# Shaping a minibinder for a Thermogladius DUF721 protein

The target is a DUF721 domain-containing protein from Thermogladius. Its binding site lies mostly on beta strands, where aromatic side chains sit among arginines.

Target sequence: MAYIPRGVHPRVFNNMIRDLRGRGLWAERHSYSMRVMYEGRFVASLHFYPGYNIVEVRLYAESPQLNEKLKSLINGVIAQYLPEYRVDVKVIR

Starting binder, 84 residues: QEVRFSLAAIFDIFFDPDDPPSDRLRRQVIRHLERLAERGEGLGGLSPRQVRRLARLIRADYRRRRRNGEPPLSARRVYREIRQ

A model of the two together, with the target as the first chain:
Amino acid sequence: MAYIPRGVHPRVFNNMIRDLRGRGLWAERHSYSMRVMYEGRFVASLHFYPGYNIVEVRLYAESPQLNEKLKSLINGVIAQYLPEYRVDVKVIR
Amino acid sequence: QEVRFSLAAIFDIFFDPDDPPSDRLRRQVIRHLERLAERGEGLGGLSPRQVRRLARLIRADYRRRRRNGEPPLSARRVYREIRQ
């Protein structure tokens, strides 16, 4: 039974985190935000807005190549587990 | 374990009013800045002295908001203060 009618089931977040970690992207969740570390660096954050089915992805890596790889990988994970969500990607400089 | 942050990430974390950082994230950022300053290292064009000032401002801003409910410092204000 779901206690959050429009929210994301905790199992979905846990599966996304496990998938990201298997790809070397250490993800941690706090409420509806995720932080992503790669090689000891904070490289991305995901901000989920249940009810609007939007996730904002912020990319902080210094390498444009890494940011493009992160964008592609994170988009793929979101599409797999939350296909109804629109992904808004923003590179933070 | 130590987490490294870019200057851009730090500004986004602390000066985005819609998504304030958790206590844990705040401590991680402060620790990173303090370690850089201790090693004599800068960050994103800031000197080690300016990095130390940024850490102090983030710590002080948190205490002020807890006590008084004051709004967060703007990025422009922070930049001005760390240049002194």
């Amino acid at each position: 039974m779901a206690y959050i009618p429009r929210g994301v089931h905790p199992r979905v977040f846990n599966n996304m985190i496990r998938d990201l970690r298997g790809r070397g992207l250490w993800a941690e969740r706090h409420s509806y935000s995720m932080r992503v570390m790669y090689e000891g660096r904070f490289v991305a954050s995901l901000h989920f807005y249940p009810g609007y089915n939007i996730v904002e992805v912020r990319l902080y890596a210094e390498s444009p190549q890494l940011n493009e790889k992160l964008k592609s990988l994170i988009n793929g994970v979101i599409a797999q587990y939350l296909p109804e969500y629109r992904v808004d990607v923003k590179v933070i400089r | 374990q130590e987490v490294r942050f870019s200057l851009a990430a730090i500004f986004d974390i602390f000066f985005d009013p819609d998504d304030p950082p958790s206590d844990r994230l705040r401590r991680q950022v402060i620790r990173h800045l303090e370690r850089l300053a201790e090693r004599g290292e800068g960050l994103g064009g800031l000197s080690p002295r300016q990095v130390r000032r940024l850490a102090r401002l983030i710590r002080a801003d948190y205490r002020r908001r807890r006590r008084n409910g004051e709004p967060p410092l703007s990025a422009r204000r922070v930049y001005r203060e760390i240049r002194q």

The structures and outcomes here are computed by a prediction model, and real binding may differ. Each trial mutates the parent sequence, the best design so far.

## The first helix and its flanking loops

Q: What do F5L, A8E and A9V do to the binder's predicted affinity?

A: They lower it sharply. In the parent, loop residue F5 rests on target F42, while in the first helix A8 meets target I92 and R93, and A9 meets target F42 and Y60. The variant cannot be placed reliably. Losing a ring or crowding the helix could be responsible.

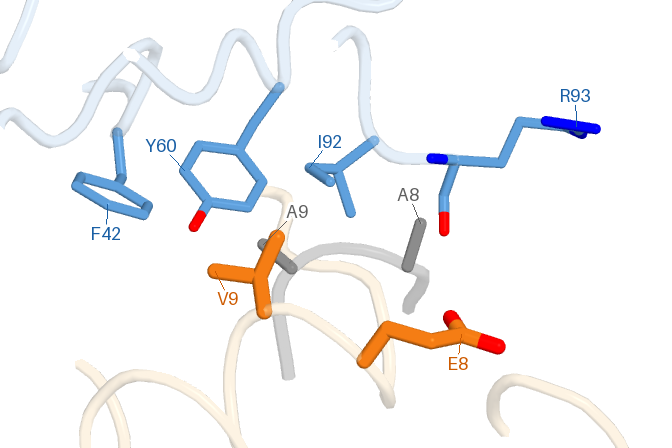
A9V and A8E near target F42, Y60, I92 and R93, with old side chains gray, new ones orange and target residues blue. Only one of the repeated predictions is pictured each time, with dashes for its possible hydrogen bonds; the discussion ignores those that don't recur across predictions.

Q: Is the D12V, D16R variant predicted to bind more tightly than the parent sequence?

A: No, binding is expected to be far weaker. Helix residue D12 and loop residue D16 both form salt bridges with target R58, and D12 hydrogen-bonds to target Y60. No convincing complex emerges, plausibly because two acids disappear and a positive charge arrives beside an arginine.

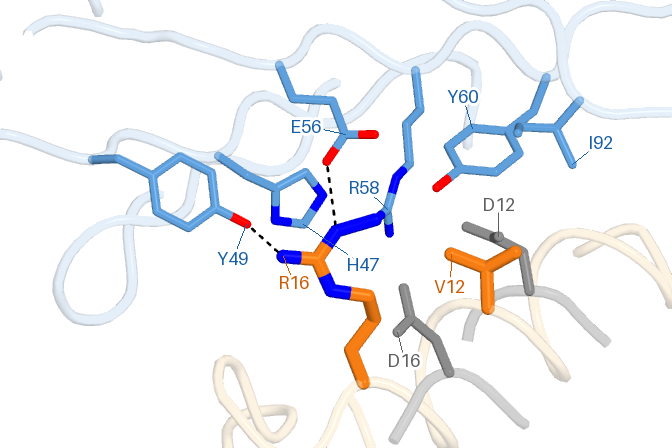
D12V and D16R with target residues including R58, Y60 and I92.

Q: Would ordering S6T with D16S give me a better binder?

A: Yes, a better one by prediction, and both mutations carry forward. Loop residue S6 only grazes target Y60 and E62, whereas T6 settles against E62. S16 gives up the salt bridge to target R58, but binder D18 takes it over, perhaps cushioning the loss. Binder D19 also loses its hydrogen bond to target H47.

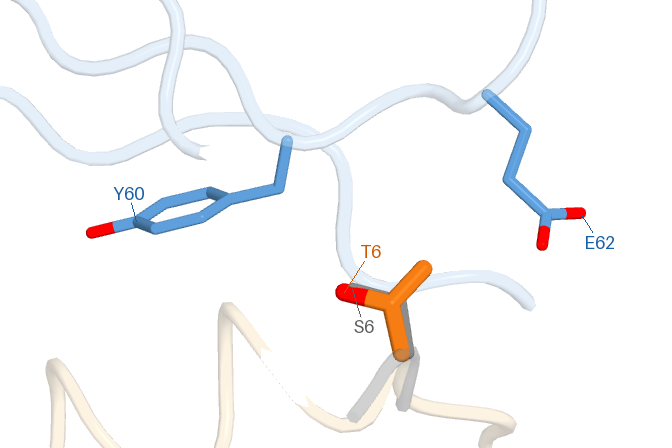
S6T beside target Y60 and E62.

Q: What happens to affinity when A8P, R26F and A75R are introduced?

A: Predicted affinity rises, and all three join the parent sequence. P8 touches target I92 and R93 just as alanine does. Binder positions 26 and 75, in the second and fourth helices, make no lasting target contact before or after. The contacts do not explain this gain.

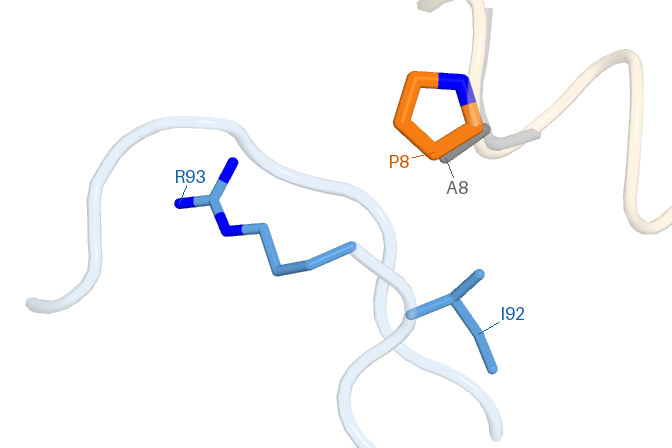
A8P beside target I92 and R93.

## The N-terminal loop and the target's strands

Q: Is binding increased, decreased or unchanged by R4H and A9M?

A: Greatly decreased, the model predicts. The parent's loop residue R4 pairs its backbone with target G40 and F42 and lies against target R41. The variant has no dependable pose. Methionine may be too large for alanine's place against target F42 and Y60, though neither mutation is tested alone.

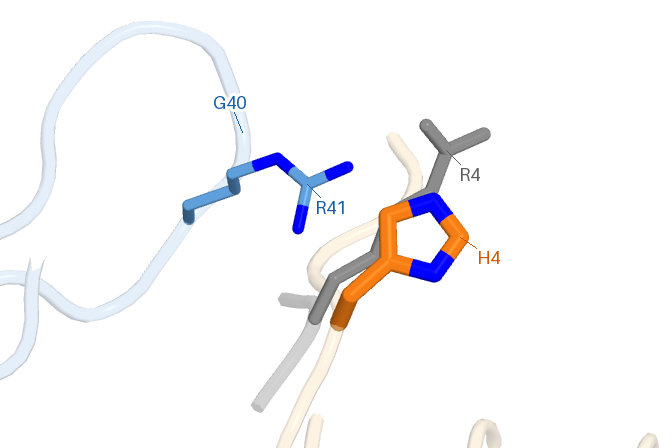
R4H beside target G40 and R41.

Q: What do R4S, A9I and S22Y do to affinity?

A: They lower computed affinity steeply. Alongside positions 4 and 9, this trial alters loop residue S22, which touches target H30. The new contacts cannot be read with confidence, but crowding at binder position 9 is again a candidate.

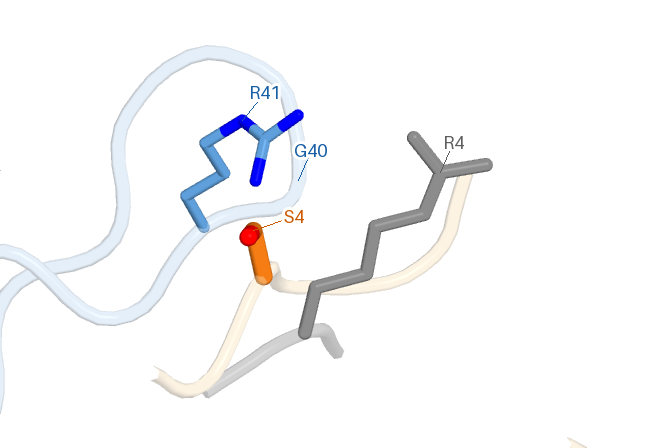
R4S overlaid on the parent's pose, near target G40 and R41.

Q: Does the R4V, D12S, S22Y variant bind more tightly than the parent sequence?

A: No, modelled binding is weaker. V4 keeps the backbone pairing, and Y22 adds packing and a hydrogen bond with target R35. S12 still hydrogen-bonds to target Y60 but loses the target R58 salt bridge and I92 contact, while binder D18 now sits near the like-charged target E56. These costs seem to outweigh the gains.

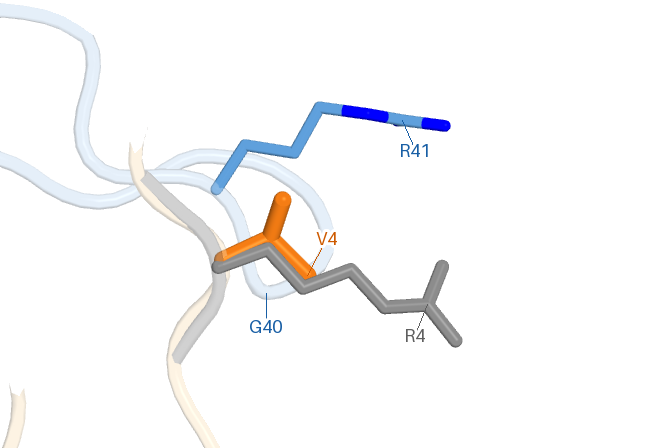
R4V beside target G40 and R41.

Q: Would ordering R4Q, D18Y and L25W give me a better binder?

A: No, a much worse one is predicted. Q4 keeps the backbone pairing but leaves target R41. Y18 trades its salt bridge for packing on target H47 and R58 and hydrogen bonds to target E56 and R58. In the second helix, W25 extends leucine's contact with target R35 to M37 and F42. Yet binder V3, D12 and S22 each lose a contact, so the bulky rings may disturb the wider fit.

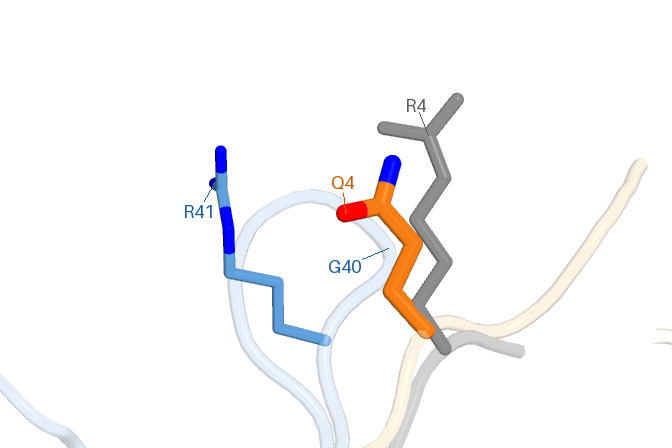
R4Q beside target G40 and R41.

Q: What happens to affinity with V3R, D18E and V78F?

A: Predicted affinity falls a long way. Loop residue V3 covers target M37 and F42, a greasy patch ill suited to arginine, and R3 merely brushes target E62. E18 loses the target R58 salt bridge, and position 78 in the fourth helix has no stable target contact either way. The binder shifts, gaining some contacts but breaking its backbone bond to target G40.

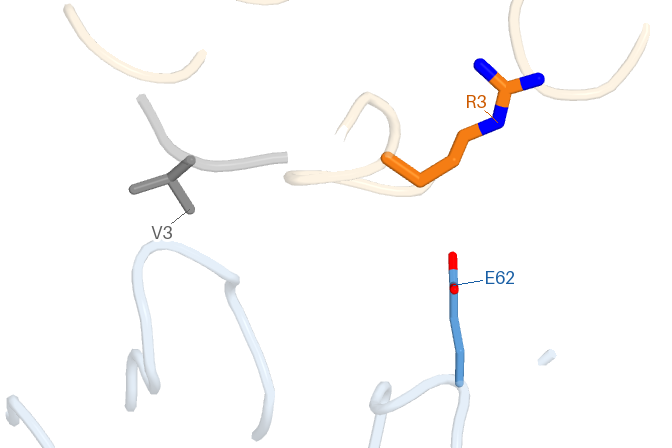
V3R near target E62, with the parent overlaid on the variant's pose.

Q: How would you classify the effect of R4N, D12M and L25G on binding?

A: As a large predicted decrease. No trustworthy pose remains. M12 cannot reproduce aspartate's salt bridge with target R58, and G25 has no side chain to lay on target R35, so both may contribute.

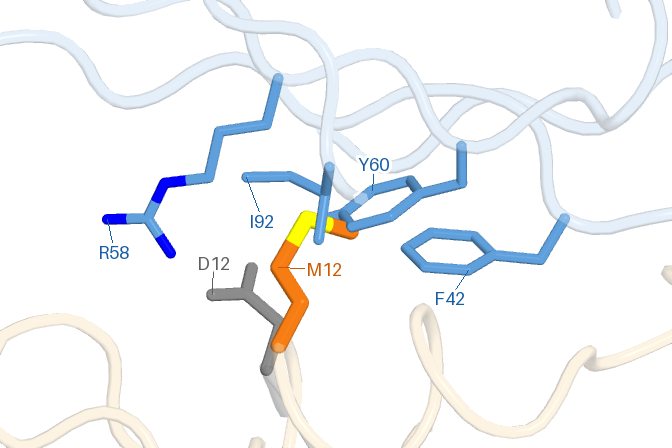
D12M overlaid on the parent's pose, near target F42, R58, Y60 and I92.

## Target F42 and the surrounding surface

Q: What do F5W, A9Y and S22Y do to affinity?

A: They cut predicted affinity heavily. The binder docks differently, with Y9 lying on target R35, M37 and F42, while W5 and Y22 lose their predecessors' hold on target F42 and H30. The original arrangement probably cannot accommodate all three larger side chains.

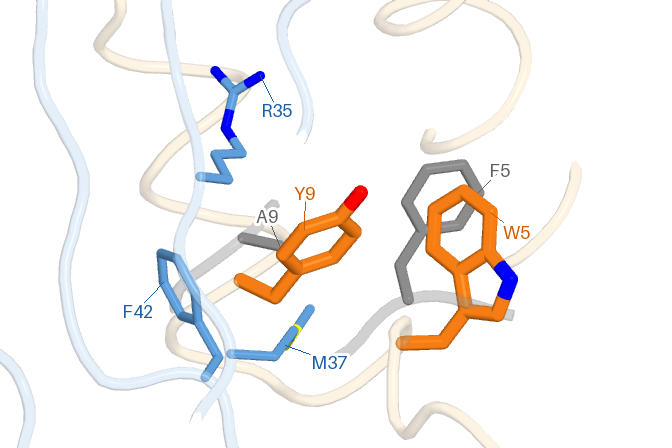
A9Y and F5W near target R35, M37 and F42, with the parent overlaid on the variant's pose.

Q: Does the P8Y, Q28V variant bind more tightly than the parent sequence?

A: No, it is expected to bind far more weakly. P8 sits against target I92 and R93, while Q28 in the second helix has no persistent target contact. The variant's placement is uncertain. Tyrosine may fit poorly, or valine may weaken its helix.

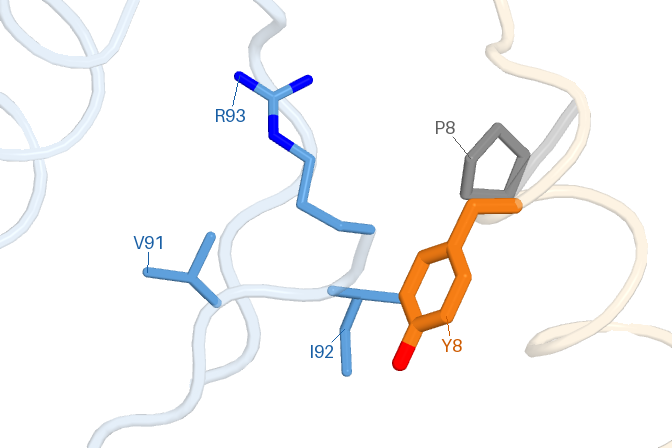
P8Y overlaid on the parent's pose, near target V91, I92 and R93.

Q: Would ordering I13E, D18G and L25F give me a better binder?

A: Yes, the prediction is better, and all three carry forward. In the first helix, I13 touches only target F42. E13 keeps that contact and adds salt bridges to target R35 and R58, hydrogen bonds to target S45 and Y60, and packing on Y60. F25 reaches beyond target R35 to M37 and F42. These gains apparently outweigh G18 losing target R58 and P8 losing target I92.

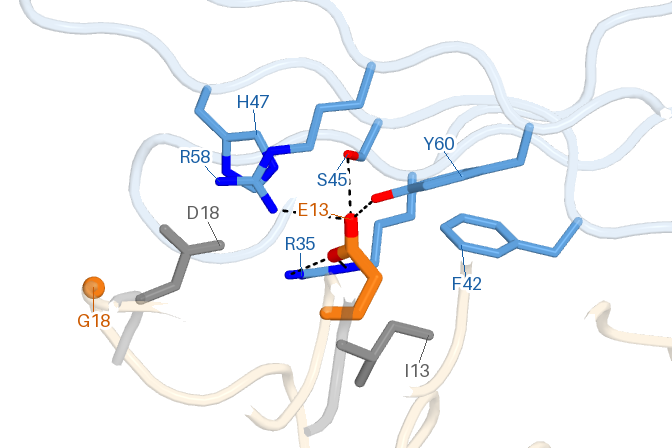
I13E and D18G among target R35, F42, S45, H47, R58 and Y60.

Q: What happens to affinity when R4L, F5K and E13D are introduced?

A: Computed affinity plunges. The model finds no reliable arrangement. Lysine puts a charge where F5 covers target M37 and F42, and aspartate, one carbon shorter, may not reach all of E13's partners.

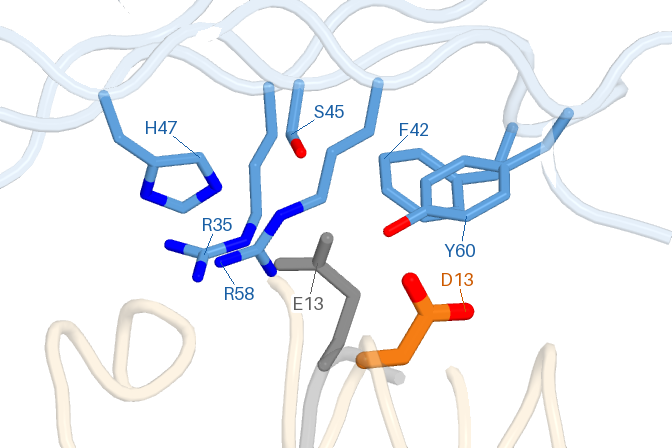
E13D overlaid on the parent's pose, among target R35, F42, S45, H47, R58 and Y60.

Q: Is binding increased, decreased or unchanged by T6M, E13L and F25M?

A: Strongly decreased, by prediction. M6 still meets target E62, but L13 retains only target F42, and M25 loses target M37. Binder contacts regained with target E39 and I92 do not appear to replace glutamate's polar network and phenylalanine's ring.

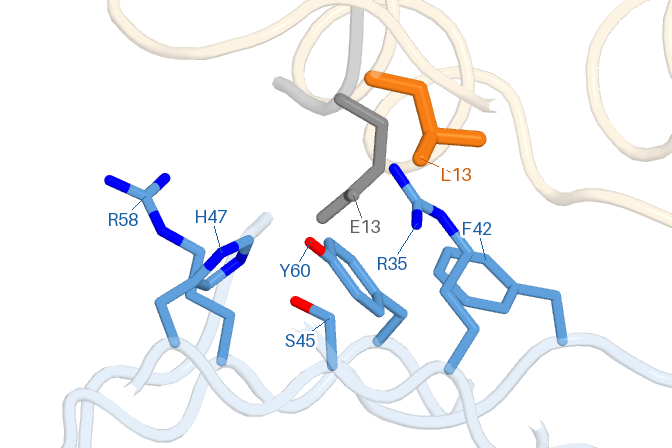
E13L among target R35, F42, S45, H47, R58 and Y60.

Q: What do R4Y and F5Y do to affinity?

A: They lower predicted affinity greatly. Y4 preserves the backbone pairing and target R41 contact, but Y5 loses target M37. Farther along, binder E13 loses its bonds to target S45 and R58, and binder D12 its backbone bond to R58. Changes in this loop seem to reach the helix.

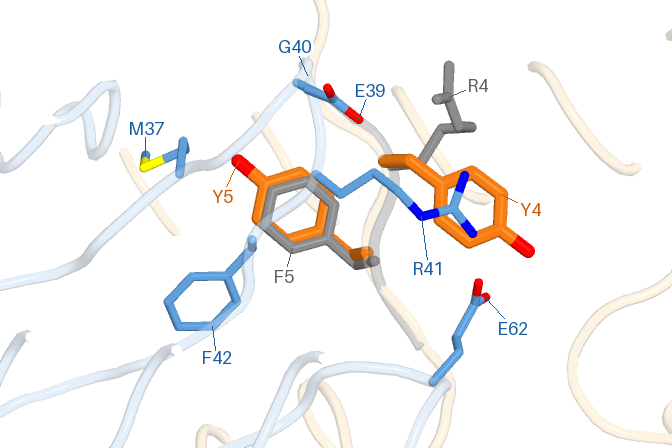
R4Y and F5Y with target residues including M37, G40, R41 and F42.

## The whole interface

The best design carries S6T, A8P, I13E, D16S, D18G, L25F, R26F and A75R. It is predicted to bind far better than the starting binder, with a confidently modelled interface.

Final sequence: QEVRFTLPAIFDEFFSPGDPPSDRFFRQVIRHLERLAERGEGLGGLSPRQVRRLARLIRADYRRRRRNGEPPLSRRRVYREIRQ

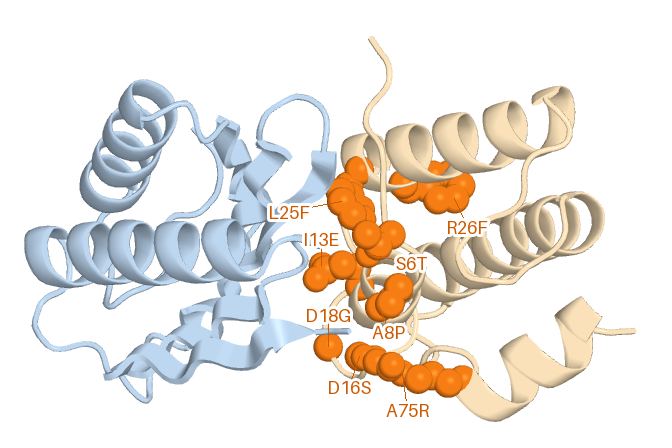
The final complex, with the target pale blue, the binder pale orange and side chains that differ from the start as orange spheres.

The predictions favor hydrophobic cover for target M37 and F42, supplied by binder V3, F5 and F25, beside backbone pairing from position 4 to target G40 and F42. Arginine remains at 4 despite nearby target R41: every replacement fares worse, although always alongside other mutations.

They also favor an acid within reach of target R58. Binder E13 serves both that arginine and target R35 while hydrogen-bonding to target S45 and Y60, and binder D12 supports it against target Y60 and I92. Around the rim, binder T6, P8, S22 and R24 meet target E62, R93, H30 and E28, respectively.

Because mutations come in groups, warnings about single positions are inferences. With that caveat, the predictions favor keeping alanine at binder position 9, aspartate at 12 and glutamate at 13, and avoiding charges at 3 and 5 or larger rings at 5 and 8.